# Reading a nanobody interface with a DUF3263 protein

A lone tryptophan sits near the N terminus of the target, a DUF3263 domain-containing protein from Actinomycetes. Its indole ring offers a broad nonpolar face and a hydrogen-bond donor, in a site that combines loops with charged and hydrophobic helix surfaces.

Target sequence: MTWLNPISIERLIDFAAAHPGPVVGAVDEAVRKDFGISPARYLQLLNRAIETPEALEHDPQTTYRLRRINEQRARTREARLGHL

Starting nanobody (VHH): ELQLVESGGGLVQAGGSLTVSCAASGFYFELYPMGWSRQAPGKERELVAGISIDGSTKYADTVKGRFTISRDNAKNTLYLQMNSLKPEDTAMYYCARIRGGSGSSSGGPDYWGQGTQVTVSG

This is the structural model for those sequences.
């Protein structure tokens, strides 16, 4: 399968593990170069990928870290909307 | 349960066209690269087409320009349109779910269906 080299759950998570923090600047460019997709599309796919059992099997530490970040962002968004 | 069910195979004359389909269930279809492999009698199974989660495609040289892989994530369905068919294309065609390798380009099919027979005569 080496000639295919597809975008996959494993590649998405490996990239996130190697680039902690926001997808801006040099990381934005790396996403476009490594995957050939926009940073927004990368994040959409990553956020779906981390909810799979395959993500936990592959890299549980990164998967749990990303899930926790998403949970915190959701709590912050809900709190702000509740005040507005 | 994880299932891949191929359909649409049959007998077709050389130069003709055929579309085979694969219905997927039991996993998050949109998050997996998918592919079509084929196995002719007495030969090893070979991947002929692959499609990434972003929709990008790649083909084996033997089918490039004649075959088109596509996917419909809303229907959990993978397709292979085969045009300008040749007797050499006669094979059992298998839908494949593909896994990527960690930190490398290695990886490959981790699940196949039962296959659908394509026979090209003439």
């Amino acid at each position: 399968m080496t000639w295919l080299n597809p975008i996959s759950i494993e590649r998405l998570i490996d990239f996130a593990a190697a680039h902690p923090g926001p997808v801006v600047g040099a990381v934005d460019e790396a996403v476009r170069k490594d995957f050939g997709i926009s940073p927004a599309r990368y994040l959409q796919l990553l956020n779906r990928a981390i909810e799979t059992p395959e993500a936990l099997e592959h890299d549980p530490q990164t998967t749990y870290r990303l899930r926790r970040i998403n949970e915190q962002r959701a709590r912050t968004r809900e709190a702000r909307l509740g005040h507005l | 349960e994880l299932q891949l069910v191929e359909s649409g195979g049959g007998l077709v004359q050389a130069g003709g066209s055929l579309t085979v389909s694969c219905a997927a269930s039991g996993f998050y279809f949109e998050l997996y690269p998918m592919g079509w492999s084929r196995q002719a009698p007495g030969k090893e199974r070979e991947l002929v087409a692959g499609i990434s989660i972003d929709g990008s495609t790649k083909y084996a040289d033997t089918v490039k320009g004649r075959f088109t892989i596509s996917r419909d994530n809303a229907k959990n369905t993978l397709y292979l349109q085969m045009n300008s068919l040749k007797p050499e294309d006669t094979a059992m065609y298998y839908c494949a779910r593909i896994r990527g390798g960690s930190g490398s380009s290695s990886g490959g099919p981790d699940y196949w269906g039962q296959g659908t027979q394509v026979t090209v005569s003439g």

All structures and binding outcomes described here were predicted by a model, and none was measured. Residues are numbered sequentially along each chain, not by an antibody scheme.

In the starting model, the binder's CDR1 loop lay mostly against the target's helices, CDR2 met the N-terminal stretch, and CDR3 reached target Glu10 and Asp14, among others. Each mutation was made in the working design, meaning the best binder up to that point.

## 1. p.Pro33Leu

The calculation favored p.Pro33Leu, which entered the working design. In CDR1, proline had rested against target Pro6 and Ser8, whereas leucine touched Pro6 and Trp3, plausibly a good match for its longer nonpolar side chain. The pose also shifted: binder Glu30 gained a salt bridge to target Arg41, and binder Leu31 reached target Leu45 and Ala49, while some CDR2 and framework contacts disappeared. The benefit may therefore have extended beyond position 33.

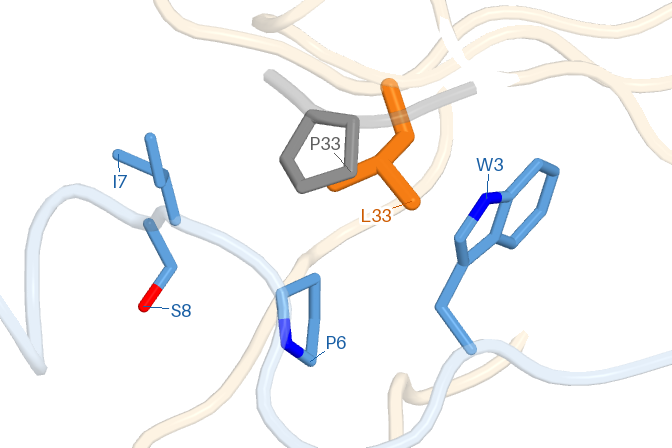
The p.Pro33Leu site, with the old side chain in gray, the new one in orange, and target Trp3, Pro6, Ile7 and Ser8 in blue. Throughout, dashed lines are the polar contacts of just the one model drawn; the description keeps to bonds found in a majority of the models.

## 2. p.Ser102Arg

By the score, p.Ser102Arg was about level with the working design, so serine stayed. This CDR3 position exchanged contact with target Glu10 for contact with His58. Despite acidic residues nearby, the added positive charge found no salt bridge.

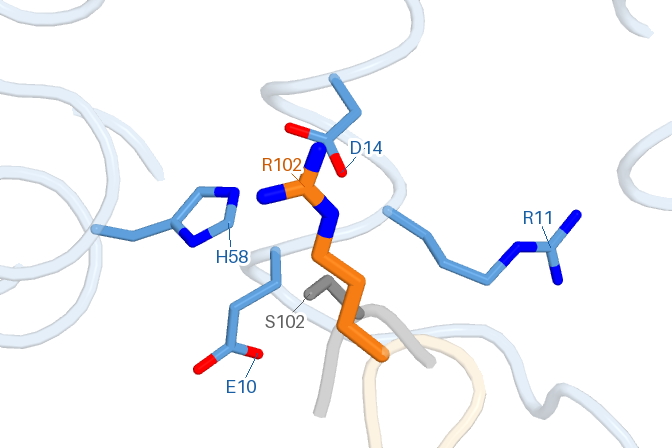
The p.Ser102Arg site with target Glu10, Arg11, Asp14 and His58.

## 3. p.Leu33His

The p.Leu33His variant was inferior by the score, and leucine was retained. Histidine still lay against target Trp3 and Pro6 and added a hydrogen bond to the Ile7 backbone, but binder Ser106 lost its hydrogen bonds to the Trp3 backbone. That loss, or the cost of placing a polar ring among nonpolar neighbors, may have outweighed the new bond.

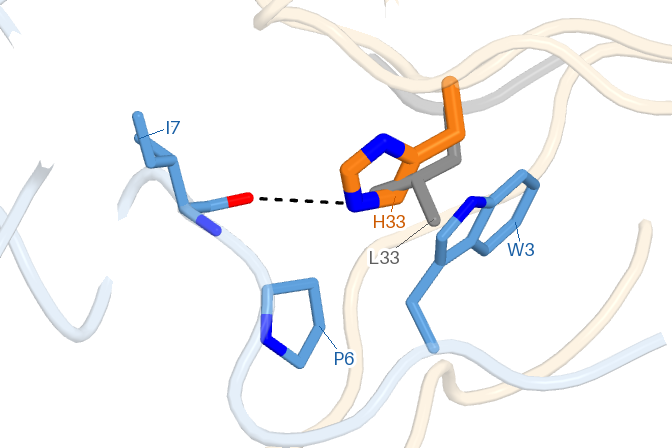
Target Trp3, Pro6 and Ile7 around p.Leu33His.

## 4. p.Ser52Tyr

The calculation strongly disfavored p.Ser52Tyr, and it was dropped. The small CDR2 serine had sat against target Trp3, but with tyrosine the binder could not be placed reliably. A bulky ring may not have fitted beside the indole, although there was no trustworthy structure to confirm this.

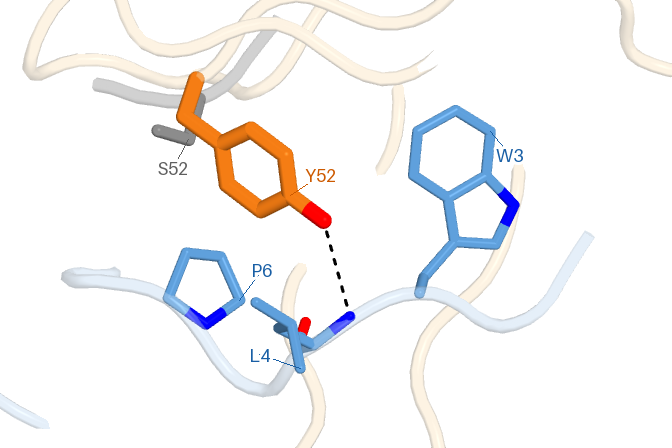
A close view of p.Ser52Tyr with target Trp3, Leu4 and Pro6.

## 5. p.Tyr28Glu

With p.Tyr28Glu, the binder was inferior by the score, so tyrosine remained. The CDR1 tyrosine had leaned on target Arg48 and Thr52. Glutamate formed a salt bridge with Arg48 but left Thr52, and among other rearrangements binder Leu31 lost target Leu45 and Ala49. The charge pair apparently could not replace the packing that the ring had supported.

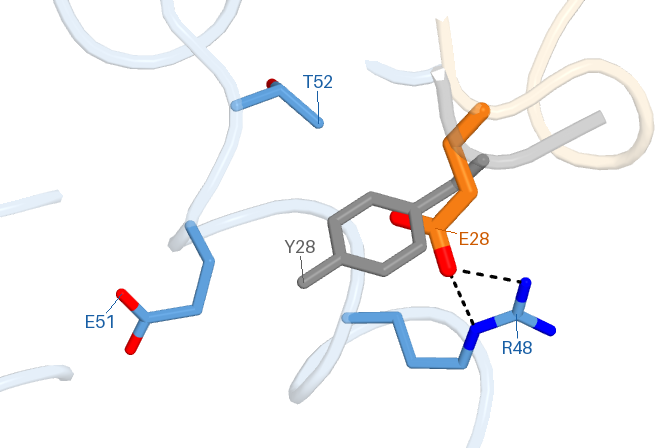
The p.Tyr28Glu mutation beside target Arg48, Glu51 and Thr52.

## 6. p.Ile53Val

The p.Ile53Val variant proved superior by the score and became the working design. Both residues at this CDR2 position touched target Ile7. Valine preserved a branched hydrophobic side chain with one carbon fewer, but the contacts did not explain its advantage.

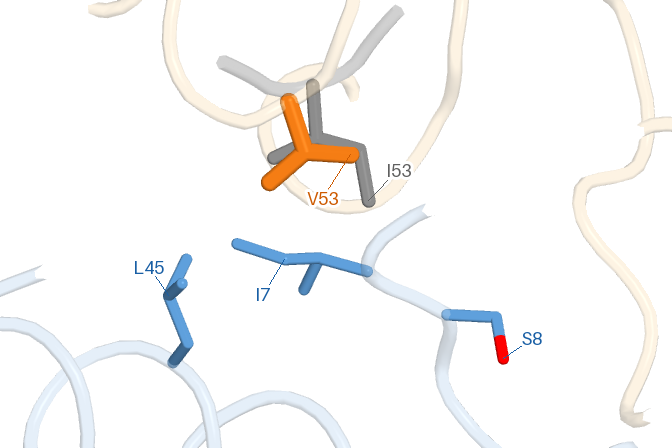
Target Ile7, Ser8 and Leu45 near p.Ile53Val.

## 7. p.Ser56Ile

Next came p.Ser56Ile, which was favored by the calculation and carried forward. Serine in CDR2 had hydrogen-bonded to target Trp3. Isoleucine made a hydrogen bond to that residue through its own backbone and also laid its side chain against it, while binder Asp54 gained contact with target Ile7. Covering the tryptophan while still offering a polar partner probably helped.

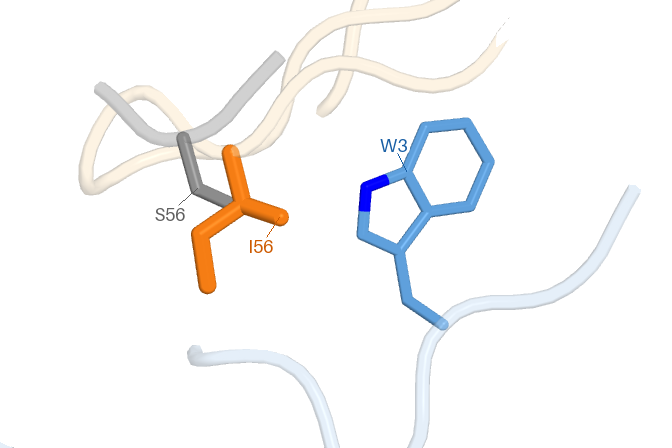
The p.Ser56Ile mutation next to target Trp3.

## 8. p.Leu31Trp

By the score, p.Leu31Trp was far inferior, and it was discarded. The CDR1 leucine had nestled among target Ile9, Leu45, Arg48 and Ala49, whereas tryptophan yielded no dependable arrangement of the complex. Both side chains are hydrophobic, so size or shape was the likely problem.

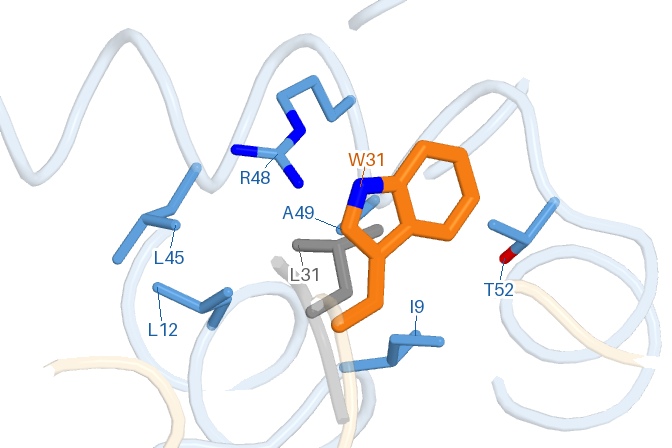
The p.Leu31Trp site with target Ile9, Leu12, Leu45, Arg48, Ala49 and Thr52.

## 9. p.Ser105Gly

The calculation was essentially indifferent to p.Ser105Gly, and the working design stood. Neither serine nor glycine at this CDR3 position made lasting contact with the target, so removing the side chain presumably cost the interface little.

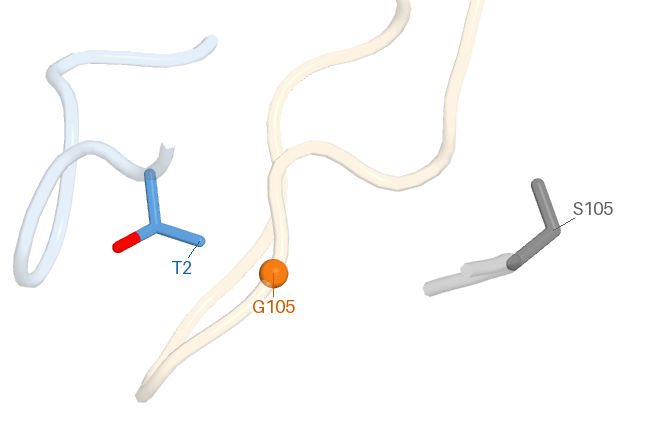
The p.Ser105Gly site and target Thr2, with the old binder superimposed on the new pose.

## 10. p.Tyr28Gln

The p.Tyr28Gln variant was heavily disfavored by the calculation and set aside. Where tyrosine had pressed against target Arg48 and Thr52, glutamine only grazed them and Glu51. Binder Glu30 and Leu31 lost their contacts with target Leu45 and Ala49, respectively, and binder Ile56 lost its hydrogen bond to Trp3. A new salt bridge from binder Arg99 to target Glu57 evidently did not compensate. As with glutamate, the result suggested that the ring helped seat its neighbors.

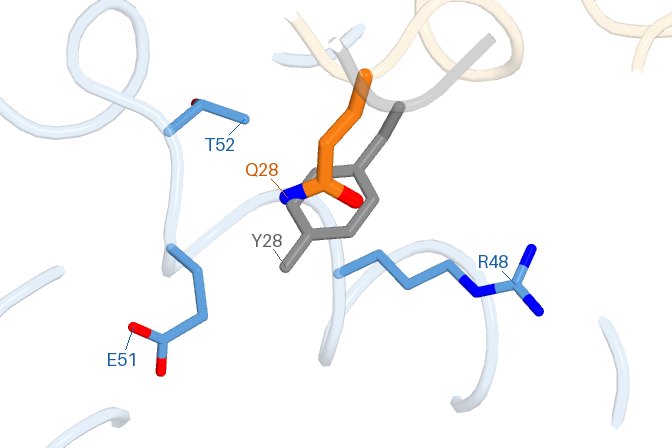
Target Arg48, Glu51 and Thr52 around p.Tyr28Gln.

## 11. p.Ser106Thr

The score hardly moved with p.Ser106Thr, which was not adopted. By this stage the CDR3 serine had no stable target partner, and threonine merely brushed target Trp3 and Pro6. Its extra methyl group probably buried too little surface to matter.

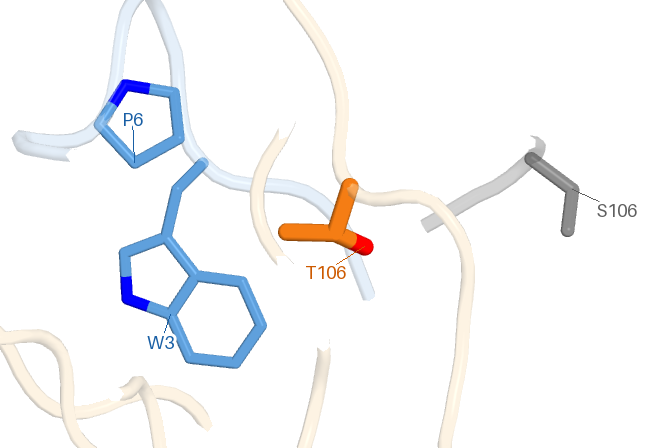
The p.Ser106Thr site with target Trp3 and Pro6, the old binder overlaid on the new pose.

## 12. p.Ile56Met

Neither favored nor disfavored by the calculation, p.Ile56Met left the working design unchanged. Methionine reproduced both the backbone hydrogen bond and the packing against target Trp3. A flexible nonpolar chain seemed to serve about as well as a branched one of similar size.

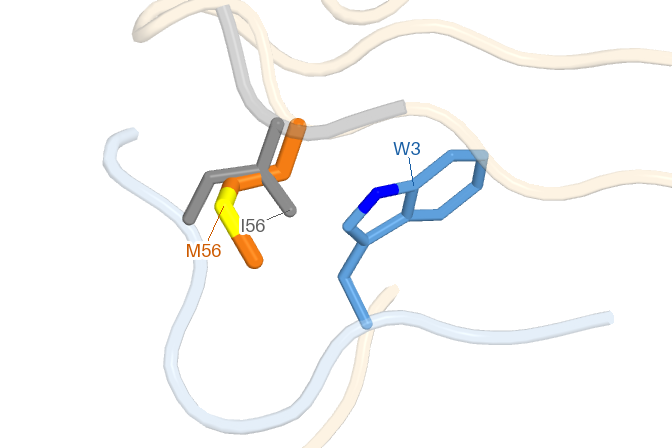
A close view of p.Ile56Met and target Trp3.

## 13. p.Leu31Phe

The p.Leu31Phe variant was much inferior by the score, so leucine was kept. Its contacts with target Ile9, Leu45, Arg48 and Ala49 gave way to a complex that could not be modelled with confidence. Together with the tryptophan result, this suggested a pocket with little room for rigid aromatic rings.

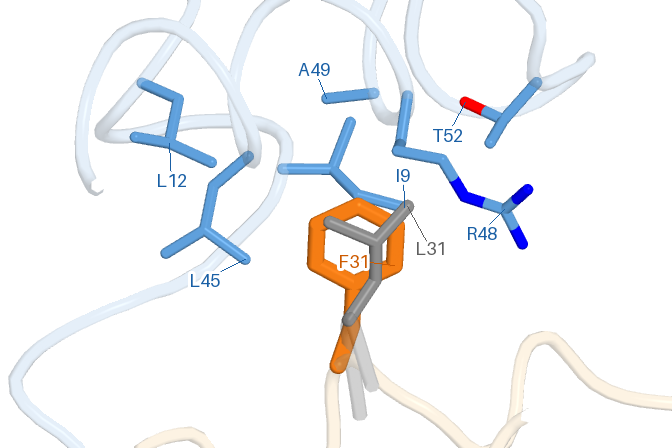
Target Ile9, Leu12, Leu45, Arg48, Ala49 and Thr52 around p.Leu31Phe.

## 14. p.Lys58Leu

The calculation rated p.Lys58Leu about the same, and lysine stayed in CDR2. Leucine preserved the contacts with target Met1, Thr2 and Trp3 but lost the hydrogen bond to the Thr2 backbone. Binder Asp110 also came near the similarly charged target Glu54. Lysine's hydrocarbon stem may thus have mattered more than its charged tip.

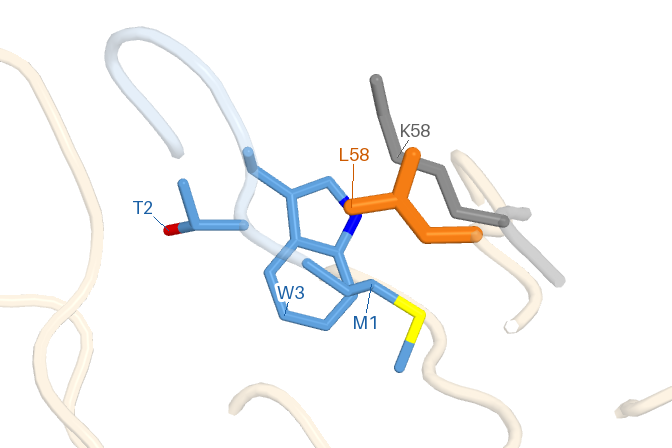
The p.Lys58Leu mutation beside target Met1, Thr2 and Trp3.

## 15. p.Ser52Gly

With p.Ser52Gly, the score was roughly unchanged, and serine was retained. Glycine kept only a glancing version of serine's contact with target Trp3. Read alongside the tyrosine variant, this implied that smallness mattered here more than the serine hydroxyl.

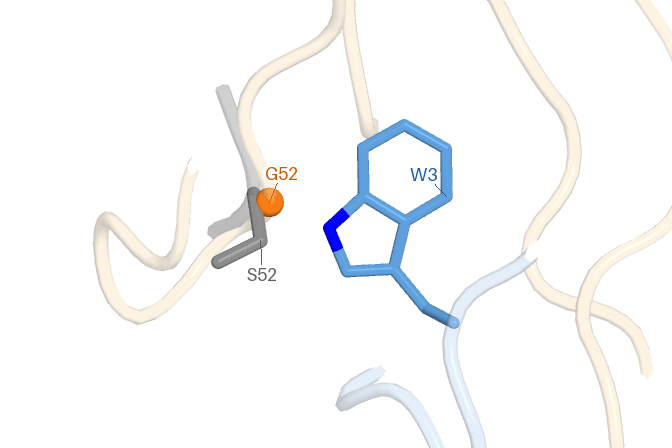
Target Trp3 next to p.Ser52Gly.

## 16. p.Ile56Trp

The calculation disfavored p.Ile56Trp, leaving isoleucine in place. The new tryptophan scarcely met target Trp3, and the backbone hydrogen bond disappeared. Aromatic rings can stack when geometry allows, but this one apparently could not settle where isoleucine and methionine had.

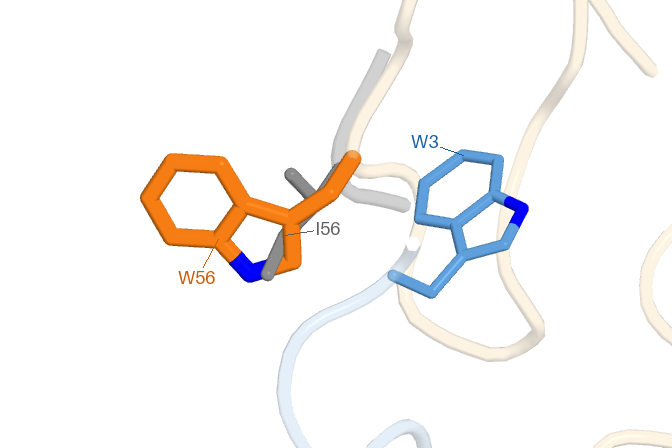
The p.Ile56Trp site with target Trp3.

## 17. p.Gly100His

The p.Gly100His variant was comparable by the score and was not taken forward. Glycine in CDR3 had lightly skirted target Ser8 and Glu10, whereas histidine rested against Pro6. There seemed to be room for a ring, but the added contact brought no clear predicted benefit.

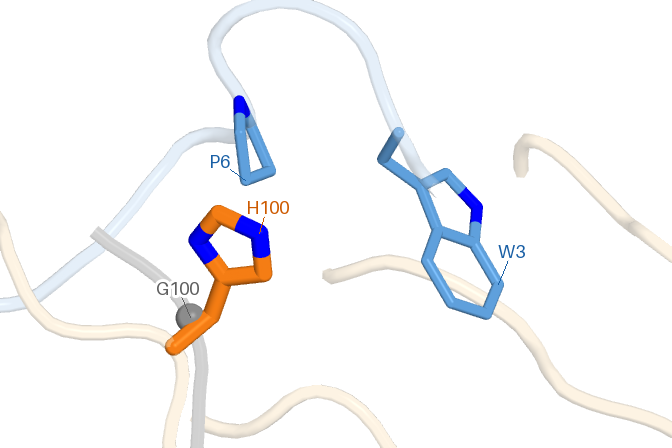
A close view of p.Gly100His with target Trp3 and Pro6.

## 18. p.Asp54Ile

For p.Asp54Ile the calculation showed no clear preference, so aspartate remained. Both side chains at this CDR2 position touched target Ile7. A nonpolar partner might be expected to suit isoleucine better, and the contacts did not reveal why it made so little difference.

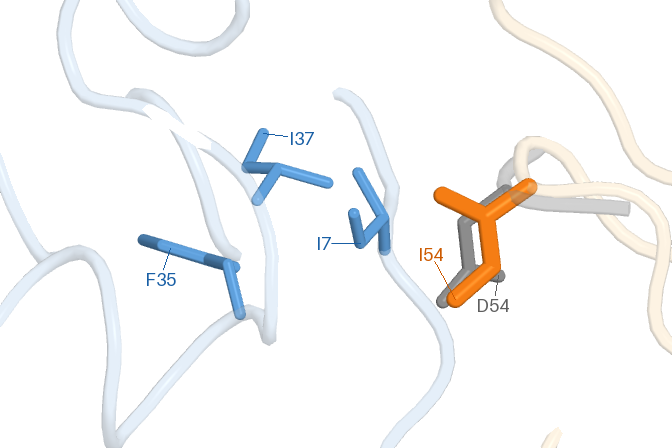
Target Ile7, Phe35 and Ile37 near p.Asp54Ile.

## The final design and what the target wants

The best design carried p.Pro33Leu/p.Ile53Val/p.Ser56Ile. It was far superior to the starting nanobody by the score, and its interface was predicted with confidence.

Final sequence: ELQLVESGGGLVQAGGSLTVSCAASGFYFELYLMGWSRQAPGKERELVAGISVDGITKYADTVKGRFTISRDNAKNTLYLQMNSLKPEDTAMYYCARIRGGSGSSSGGPDYWGQGTQVTVSG

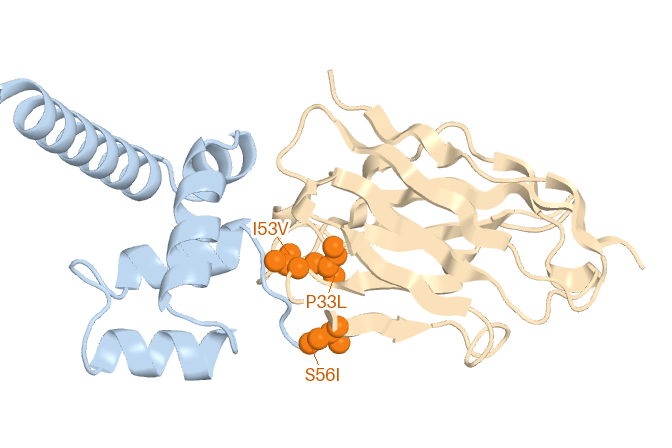
The whole final complex, with the target in pale blue, the binder in pale orange, and side chains that differ from the start as orange spheres.

On the target's helices, the predictions favored keeping the binder's aromatic Tyr28 against target Arg48 and Thr52, and its aliphatic Leu31 among target Ile9, Leu45, Arg48 and Ala49. Salt bridges accompanied this packing, joining binder Glu30 to target Arg41 and Arg48, binder Arg97 to target Glu54, and binder Arg99 to target Glu10. Binder Tyr32 also hydrogen-bonded to Glu54, although no variant tested these polar pairings directly.

Along the target's N-terminal loop, the predictions favored medium-sized nonpolar side chains: leucine at binder position 33 and isoleucine or methionine at 56, both against target Trp3, with valine at 53 against Ile7. Binder position 52 accepted the small serine or glycine, and 58 accepted lysine or leucine. The mutations tried at 54 and in CDR3 made little difference.

The calculations argued against aromatic bulk at binder positions 31, 52 and 56, histidine at 33, and glutamate or glutamine at 28. Overall, they favored a binder that surrounded the target's tryptophan with modestly sized side chains while preserving the close fit of CDR1 against the helices.